Changing an antibody against a pterin dehydratase, trial by trial

The surface this antibody covers brings together the target's N-terminal loop, an acidic stretch where a helix runs into a loop, and another helix bearing nonpolar side chains and lysines. The target is a putative pterin-4-alpha-carbinolamine dehydratase from Actinomycetota, and the binder is an Fv. Every structure here is modeled, and every verdict on binding is predicted from the modeled interface, not measured.

Target: MQERLLDTAELEALIKKFPKWEYREDSLKQEFTFGDFREAFEFMVQVAEIAESIDHHPDWSNSWNKVSISISTHSAGGLTALDLKFVEKVETLSDL

Starting design: VH: QITLKESGPTLVKPTQTLTLTCTFSGFSLSKSGIGVSWIRQPPGKALEWLASINRFGVEANNPSLKSRLTVTKDTSKNQVVLTMTNMDPVDTATYYCARLLTGANALGTLDIWGQGTLVTVSS VL: DIQMTQSPSSLSTSVGDRVTITCRASQDVFDFLAWYQQKPGKAPKLLIYAADNLQSGVASRFSGSGSGTDFTFTISSLQPEDVATYFCQQGWDDHLTFGQGTKLEIK

Folding the sequences together gives this model.
């Protein structure tokens, strides 16, 4: 069996639960802004640990105090439960 | 053929620290890591997950036991070591190590198990 | 932690019968659900992963279905060698949890 894409109901529930994440181009995207570069990089270190824990890694970039994250499952051509798990775990970091 | 085998003491006194080693063979570790979970089963009872360390070295521990558990990986010896402190007679169980999978199709799956080792905790 | 509840806790049936075991998760685990077979004195053996994928080398009479919180394990035609205890296990959460097991016997 190939990786299972989230169905319409699952996608709608995900978007409603995490409204700061934009569903676009078969991906979930968010930009985070911090007080300075050190804070942004520390956040990136925490996100890297999440990515490693589930073996699922984002496309992302950092410019000064901003971190831009895009998550999808490229091999499936869209969003899977792993993309949801990634967003859930990253959201626990921003609740700090 | 990838295989895992548990080794360590079979009898431990209350309050002592248990150290179990999971040795794995049948592939090259220099190219990729292996994830391992430790699971125990008291005689005649259900399986209980203890701790994991994934192929990247990220640990997870059973929250009811986490202050007692340490899991470490030694890739040079093809080993994962579980340390469990302050053993008690209720910890008497068969202890298994199993290969922990990650990734989209197999997250959290234990596909290869060791044969298990019975650890008895008594005074 | 996610609680896994299996039903029934034991089952006795005849060779050739269809066997159904269910597993319920206390919260959504999507399809990250595995089924294991354990024979007396032996380690568990993976049968089904990701809810409905048959592990390599496992007989085709074994199958799984379900997603979310409700899962079903089926043996289409029970064989004598299928006498064992069966466990479900969720792998969605970092803290893995197992069902309490279903002991299967032959009448």

Numbering is sequential along each chain, not by an antibody scheme. Binder residues are marked VH or VL, and unmarked residues are the target's.

At the start, VH faces the acidic stretch: VH N54 hydrogen-bonds to the backbone of E52 and S53, VH F56 and VH V58 pack alongside, and VH T102 hydrogen-bonds to D55. VH A104 touches E3 and L82. The rings of VL F30, VL F32 and VL W92 gather around A81, while VL D31 and VL D94 form salt bridges with R4 and K89, respectively. Each trial modifies the running best, initially this design, and only changes that improve on it are carried forward.

Trial 1. Computationally, the binder carrying VH T102S/VL D94L binds less favorably than the running best. In CDR-H3, serine keeps the hydroxyl that met D55 but lacks threonine's methyl. In CDR-L3, leucine cannot pair with the charge of K89. The variant has no reliable pose, and neither change can be singled out.

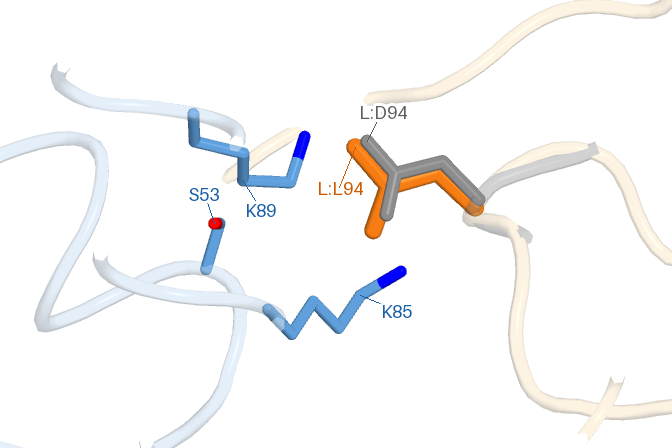
VL D94L laid onto the earlier pose near target S53, K85 and K89, with the old side chain gray, the new one orange and target residues blue. Throughout, dashed lines are the polar contacts of just the one model drawn; a bond that most other predictions lack is treated as absent in the text.

Trial 2. Next comes VL F30S/VL D94R, and the predicted call is reduced binding. Serine removes the CDR-L1 ring lying against A81 and L84, and arginine puts a positive charge where an acid paired with K89. Either could hurt, but the new contacts are uncertain.

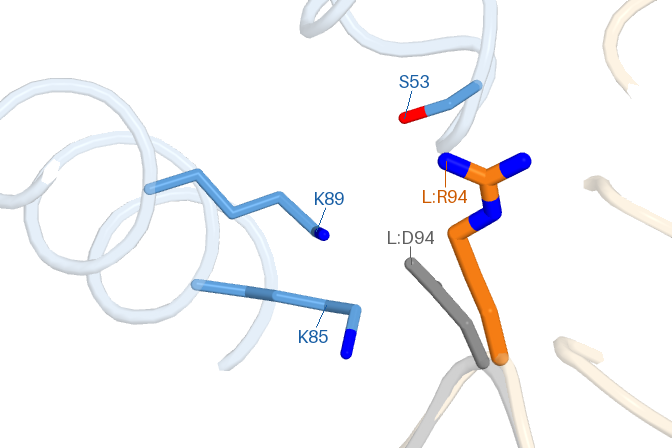
VL D94R laid onto the earlier pose near target S53, K85 and K89.

Trial 3. Modeling suggests that, with VH L107P/VL W92Y, the binder loses affinity. VH L107, in CDR-H3, only grazes I54, L82 and K85, though proline could reshape its loop. VL W92, in CDR-L3, rests on A81 and K85, and tyrosine offers less surface there. No trustworthy pose emerges to separate these possibilities.

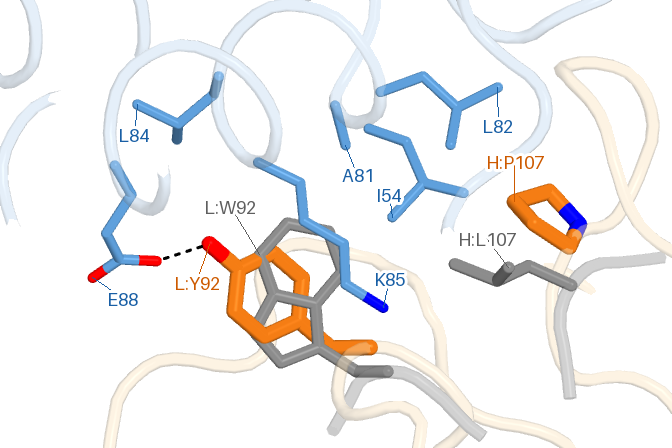
VL W92Y/VH L107P with target I54, A81, L82 and K85.

Trial 4. For the VH A106S/VL D52S variant, predicted affinity rises relative to the running best. Neither position, in CDR-H3 and CDR-L2 respectively, touches the target steadily before or after. However, VH N105 gains hydrogen bonds to the backbone of Q2 and R4. An indirect effect on loop shape is plausible, though neither change can take the credit alone. Both are carried forward.

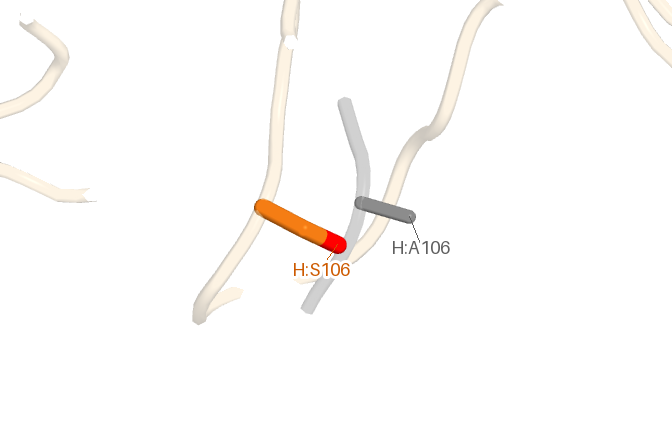
VH A106S, with no target residue near enough to draw.

Trial 5. The VH T102H/VL F32G mutant should bind much less avidly than the running best. A bulky histidine replaces the threonine bonded to D55, and glycine strips away a CDR-L1 ring covering A81. Crowding or lost packing could be responsible, but the complex cannot be modeled with confidence.

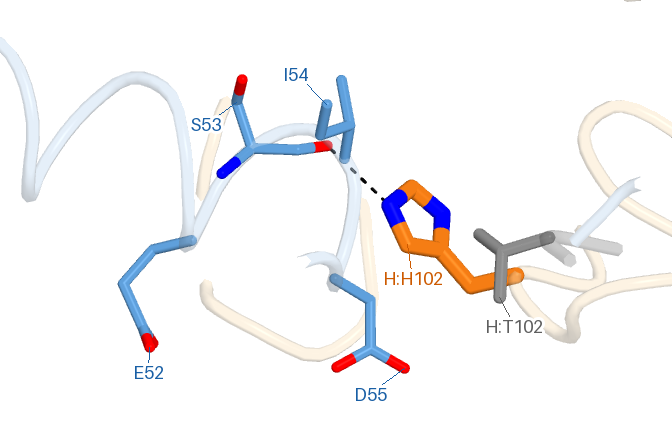
VH T102H with target E52, S53, I54 and D55.

Trial 6. Computationally, the binder carrying VL G91S binds comparably to the running best. This CDR-L3 glycine has no steady contact, and serine merely brushes K85. Elsewhere, packing is gained and lost, and VH N105 gives up its bond to Q2. These shifts apparently cancel, and glycine stays.

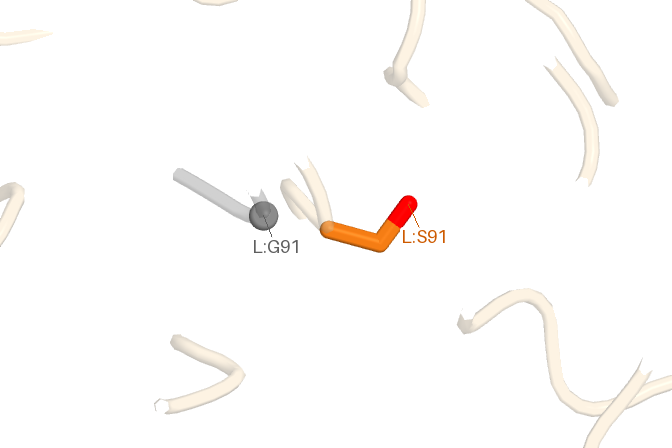
VL G91S, with no target residue near enough to draw.

Trial 7. For VL D94G, the predicted call is sharply reduced binding. In the running best, this aspartate bridges both K85 and K89. Glycine has no side chain to offer them, and no dependable pose remains. Because the change comes alone, it supports the inference that these lysines favor an acidic partner.

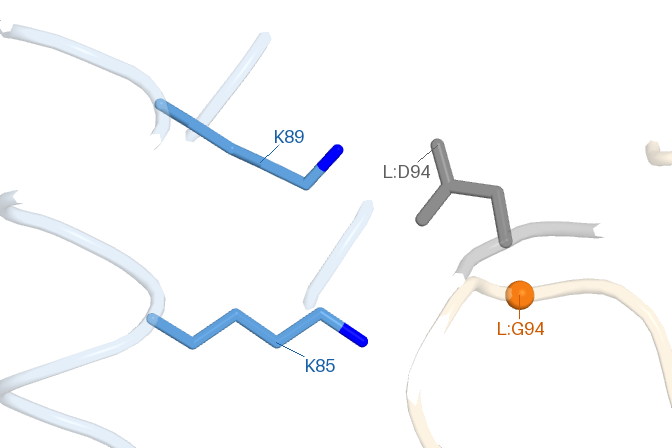
VL D94G with target K85 and K89.

Trial 8. Modeling suggests that, with VL F30Y/VL W92I, the binder loses a great deal of affinity. Tyrosine adds a hydroxyl to the ring touching L84, while isoleucine replaces the broad, flat indole lying along K85 with a smaller, branched group. The variant's placement is uncertain, and this trial alone cannot apportion the loss.

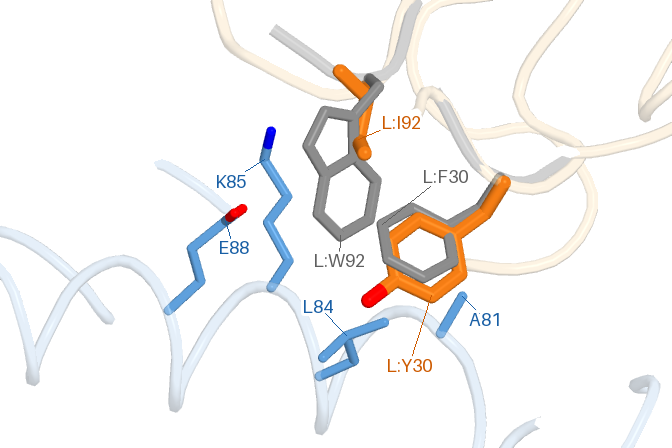
VL W92I/VL F30Y laid onto the earlier pose near target A81, L84, K85 and E88.

Trial 9. For the VH A104V variant, predicted affinity falls. This CDR-H3 alanine sits against E3 and T80, and valine keeps both contacts while adding L82. Meanwhile, VH L107 loses its packing against L82, and VL D94 its salt bridge to K85. A larger side chain may thus gain contact locally at a greater cost elsewhere.

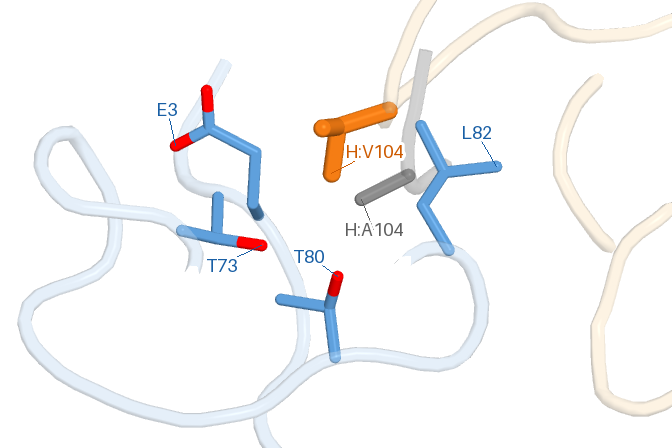
VH A104V with target E3, T73, T80 and L82.

Trial 10. The VH N105L/VL W92Y mutant should bind far less avidly than the running best. Leucine lacks the amide that suits VH N105 to the backbone of Q2 and R4, and tyrosine shrinks the ring against K85. Both are plausible costs, although there is no reliable pose to inspect.

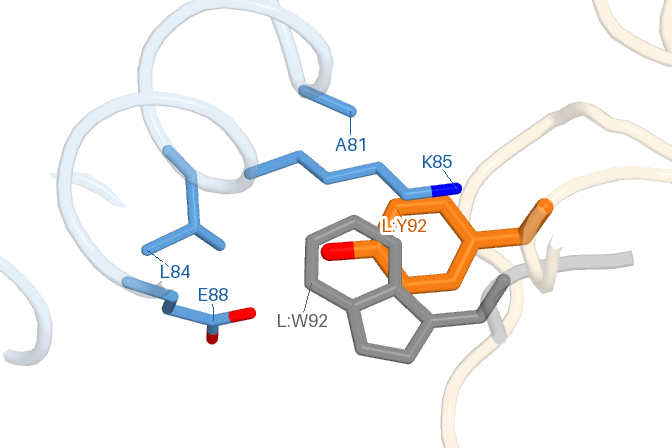
VL W92Y with target A81, L84, K85 and E88.

Trial 11. Computationally, the binder carrying VL F30Y binds far more favorably than the running best. The ring still rests on L84, and the new hydroxyl hydrogen-bonds to K17 and E88, which probably explains the gain. Contacts with D55 also pass from VH T102 to VH S32 and VH R55, and VH A104 leaves E3. The tyrosine is kept. Its success alone points to VL W92I, by itself or in combination, as the liability in trial 8.

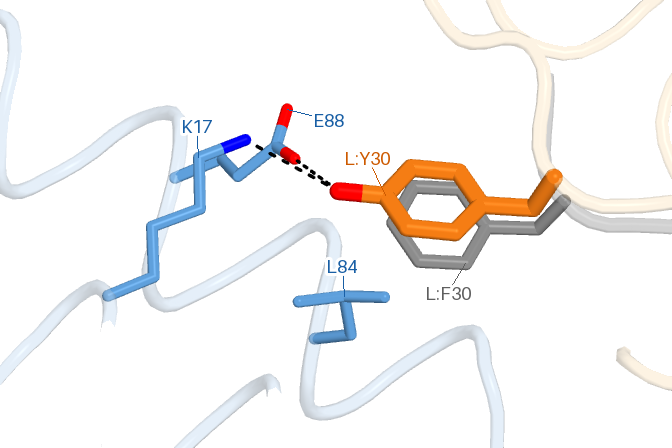
VL F30Y with target K17, L84 and E88.

Trial 12. Next is VH A104H/VH N105H, and the predicted call is greatly reduced binding. One histidine replaces the small alanine against T80 and L82, and the other replaces the asparagine holding the N-terminal backbone. The adjacent rings may not fit, though no clear binding arrangement emerges to show this.

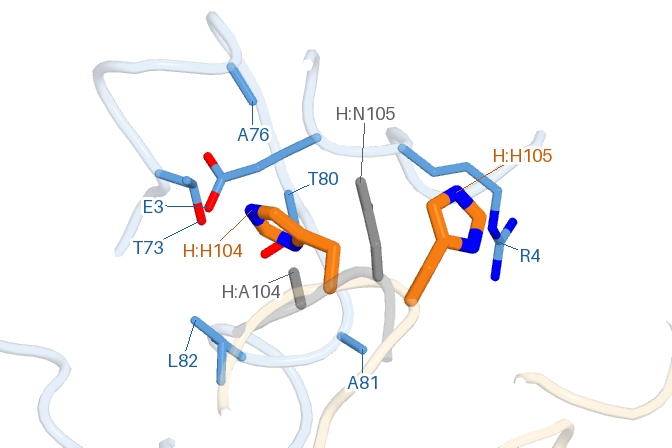
VH A104H/VH N105H laid onto the earlier pose near target E3, R4, T80 and L82.

Trial 13. Modeling suggests that, with VL Y30N, the binder loses much of its affinity. Asparagine finds a hydrogen bond to R4 but abandons K17, E88 and L84. VL W92 also loses a hydrogen bond to E88, and D55 returns to VH T102. Polarity alone seems insufficient here, since tyrosine supplies reach and packing as well.

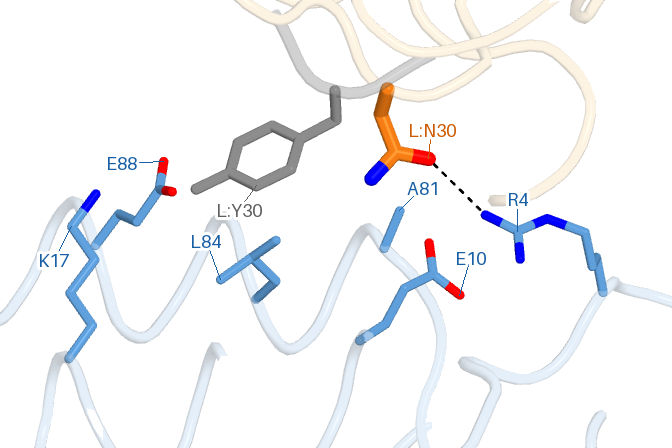
VL Y30N with target R4, K17, L84 and E88.

Trial 14. For the VH V58E/VL W92Y variant, predicted affinity falls steeply. Glutamate brings a negative charge to a CDR-H2 position beside E52, and tyrosine replaces an indole that now spans L84, K85 and E88. Repulsion and poorer fit are both candidates, with the new contacts unresolved.

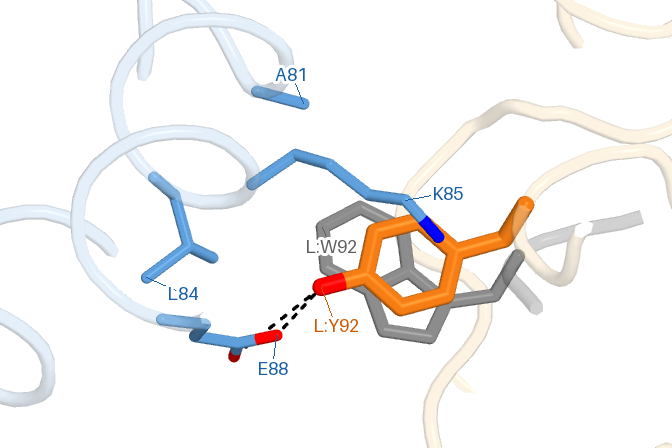
VL W92Y with target A81, L84, K85 and E88.

Trial 15. The VH V58S mutant should bind much less avidly than the running best. Valine nestles against E52 and S53, whereas the serine variant yields no convincing pose. Even polar target residues offer carbon atoms to pack against, and serine is probably too small and polar to use them.

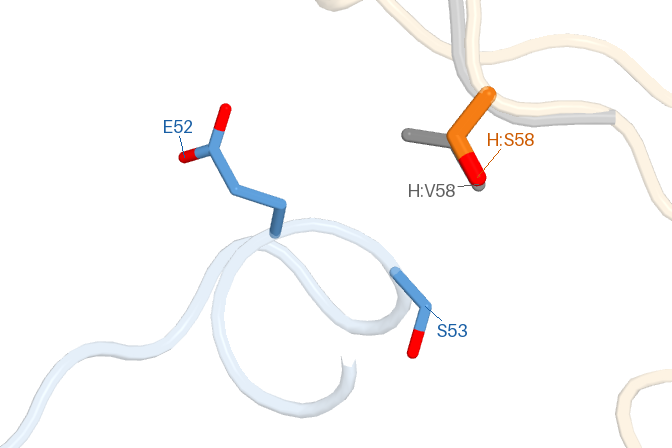
VH V58S laid onto the earlier pose near target E52 and S53.

Trial 16. Computationally, the binder carrying VH L107D binds far less favorably than the running best. Leucine only skims L82 and K85, and the variant cannot be placed reliably, so contacts do not explain so large a loss. A charge here may be costly to bury or may disturb CDR-H3.

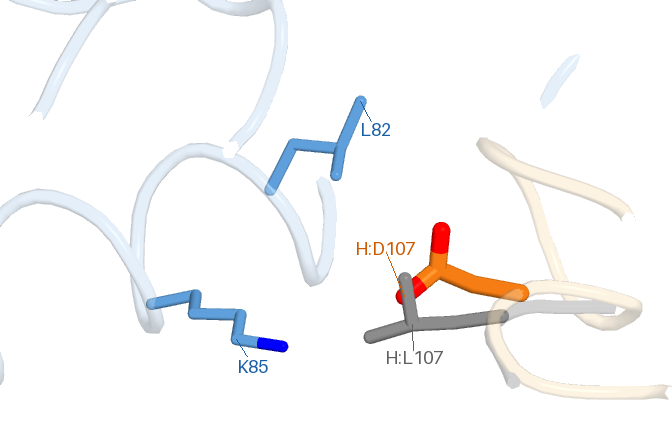
VH L107D laid onto the earlier pose near target L82 and K85.

Trial 17. For VL D31E, the predicted call is enhanced binding. Both acids form a salt bridge from CDR-L1 to R4, and glutamate also comes near the like charge of E10. Its extra length may improve the bridge's geometry, but the contacts alone do not account for the gain. Glutamate is carried forward.

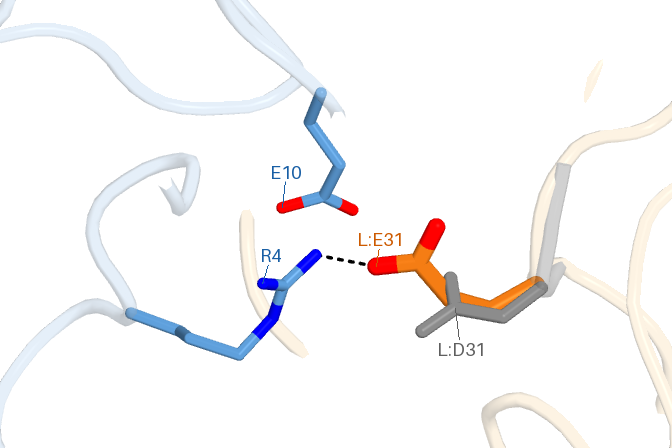
VL D31E with target R4 and E10.

Trial 18. Modeling suggests that, with VH R55E, the binder suffers a large loss of affinity. This CDR-H2 arginine lies against the target's D55 and forms a salt bridge with it. Glutamate makes no lasting contact and the binder shifts position, consistent with attraction turning into repulsion.

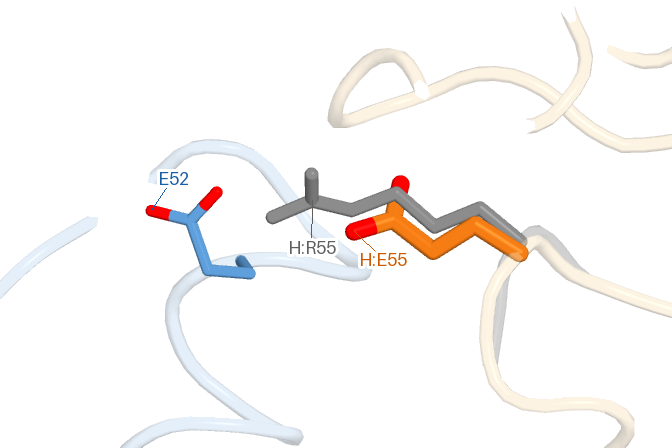
VH R55E near target E52, with the old binder laid onto the new pose.

The overall best design comes from trial 17. It carries VH A106S/VL F30Y/VL D31E/VL D52S and is predicted to bind far better than the start, with a confidently modeled interface.

Final design: VH: QITLKESGPTLVKPTQTLTLTCTFSGFSLSKSGIGVSWIRQPPGKALEWLASINRFGVEANNPSLKSRLTVTKDTSKNQVVLTMTNMDPVDTATYYCARLLTGANSLGTLDIWGQGTLVTVSS VL: DIQMTQSPSSLSTSVGDRVTITCRASQDVYEFLAWYQQKPGKAPKLLIYAASNLQSGVASRFSGSGSGTDFTFTISSLQPEDVATYFCQQGWDDHLTFGQGTKLEIK

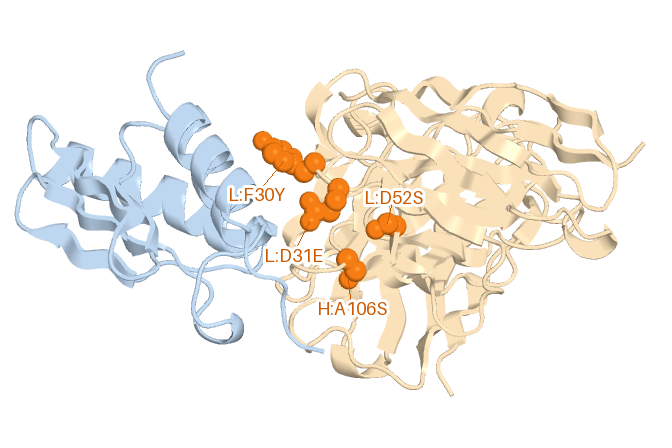
The whole final complex, with the target pale blue, the binder pale orange and side chains that differ from the start as orange spheres.

Along the target's lysine-bearing helix, the predictions favor aromatic side chains. The clearest case is VL Y30, whose ring covers L84 while its hydroxyl reaches K17 and E88. VL F32 and VL W92 also appear worth keeping, although neither is ever changed alone. Acids are favored opposite the basic residues, with VL D94 at K85 and K89 and VL E31 at R4.

At the acidic stretch, the predictions favor positive VH R55 against D55 and nonpolar VH V58 against E52 and S53, alongside hydrogen bonds from VH S32 and VH N54 and packing from VH F56. In CDR-H3, they favor a small VH A104, a backbone-binding VH N105 and a nonpolar VH L107, while VH S106 and VL S52 are supported only as a pair. They argue against removing or reversing paired charges, shrinking the aromatic rings, enlarging VH A104, or putting small polar or acidic side chains in place of VH V58 and VH L107.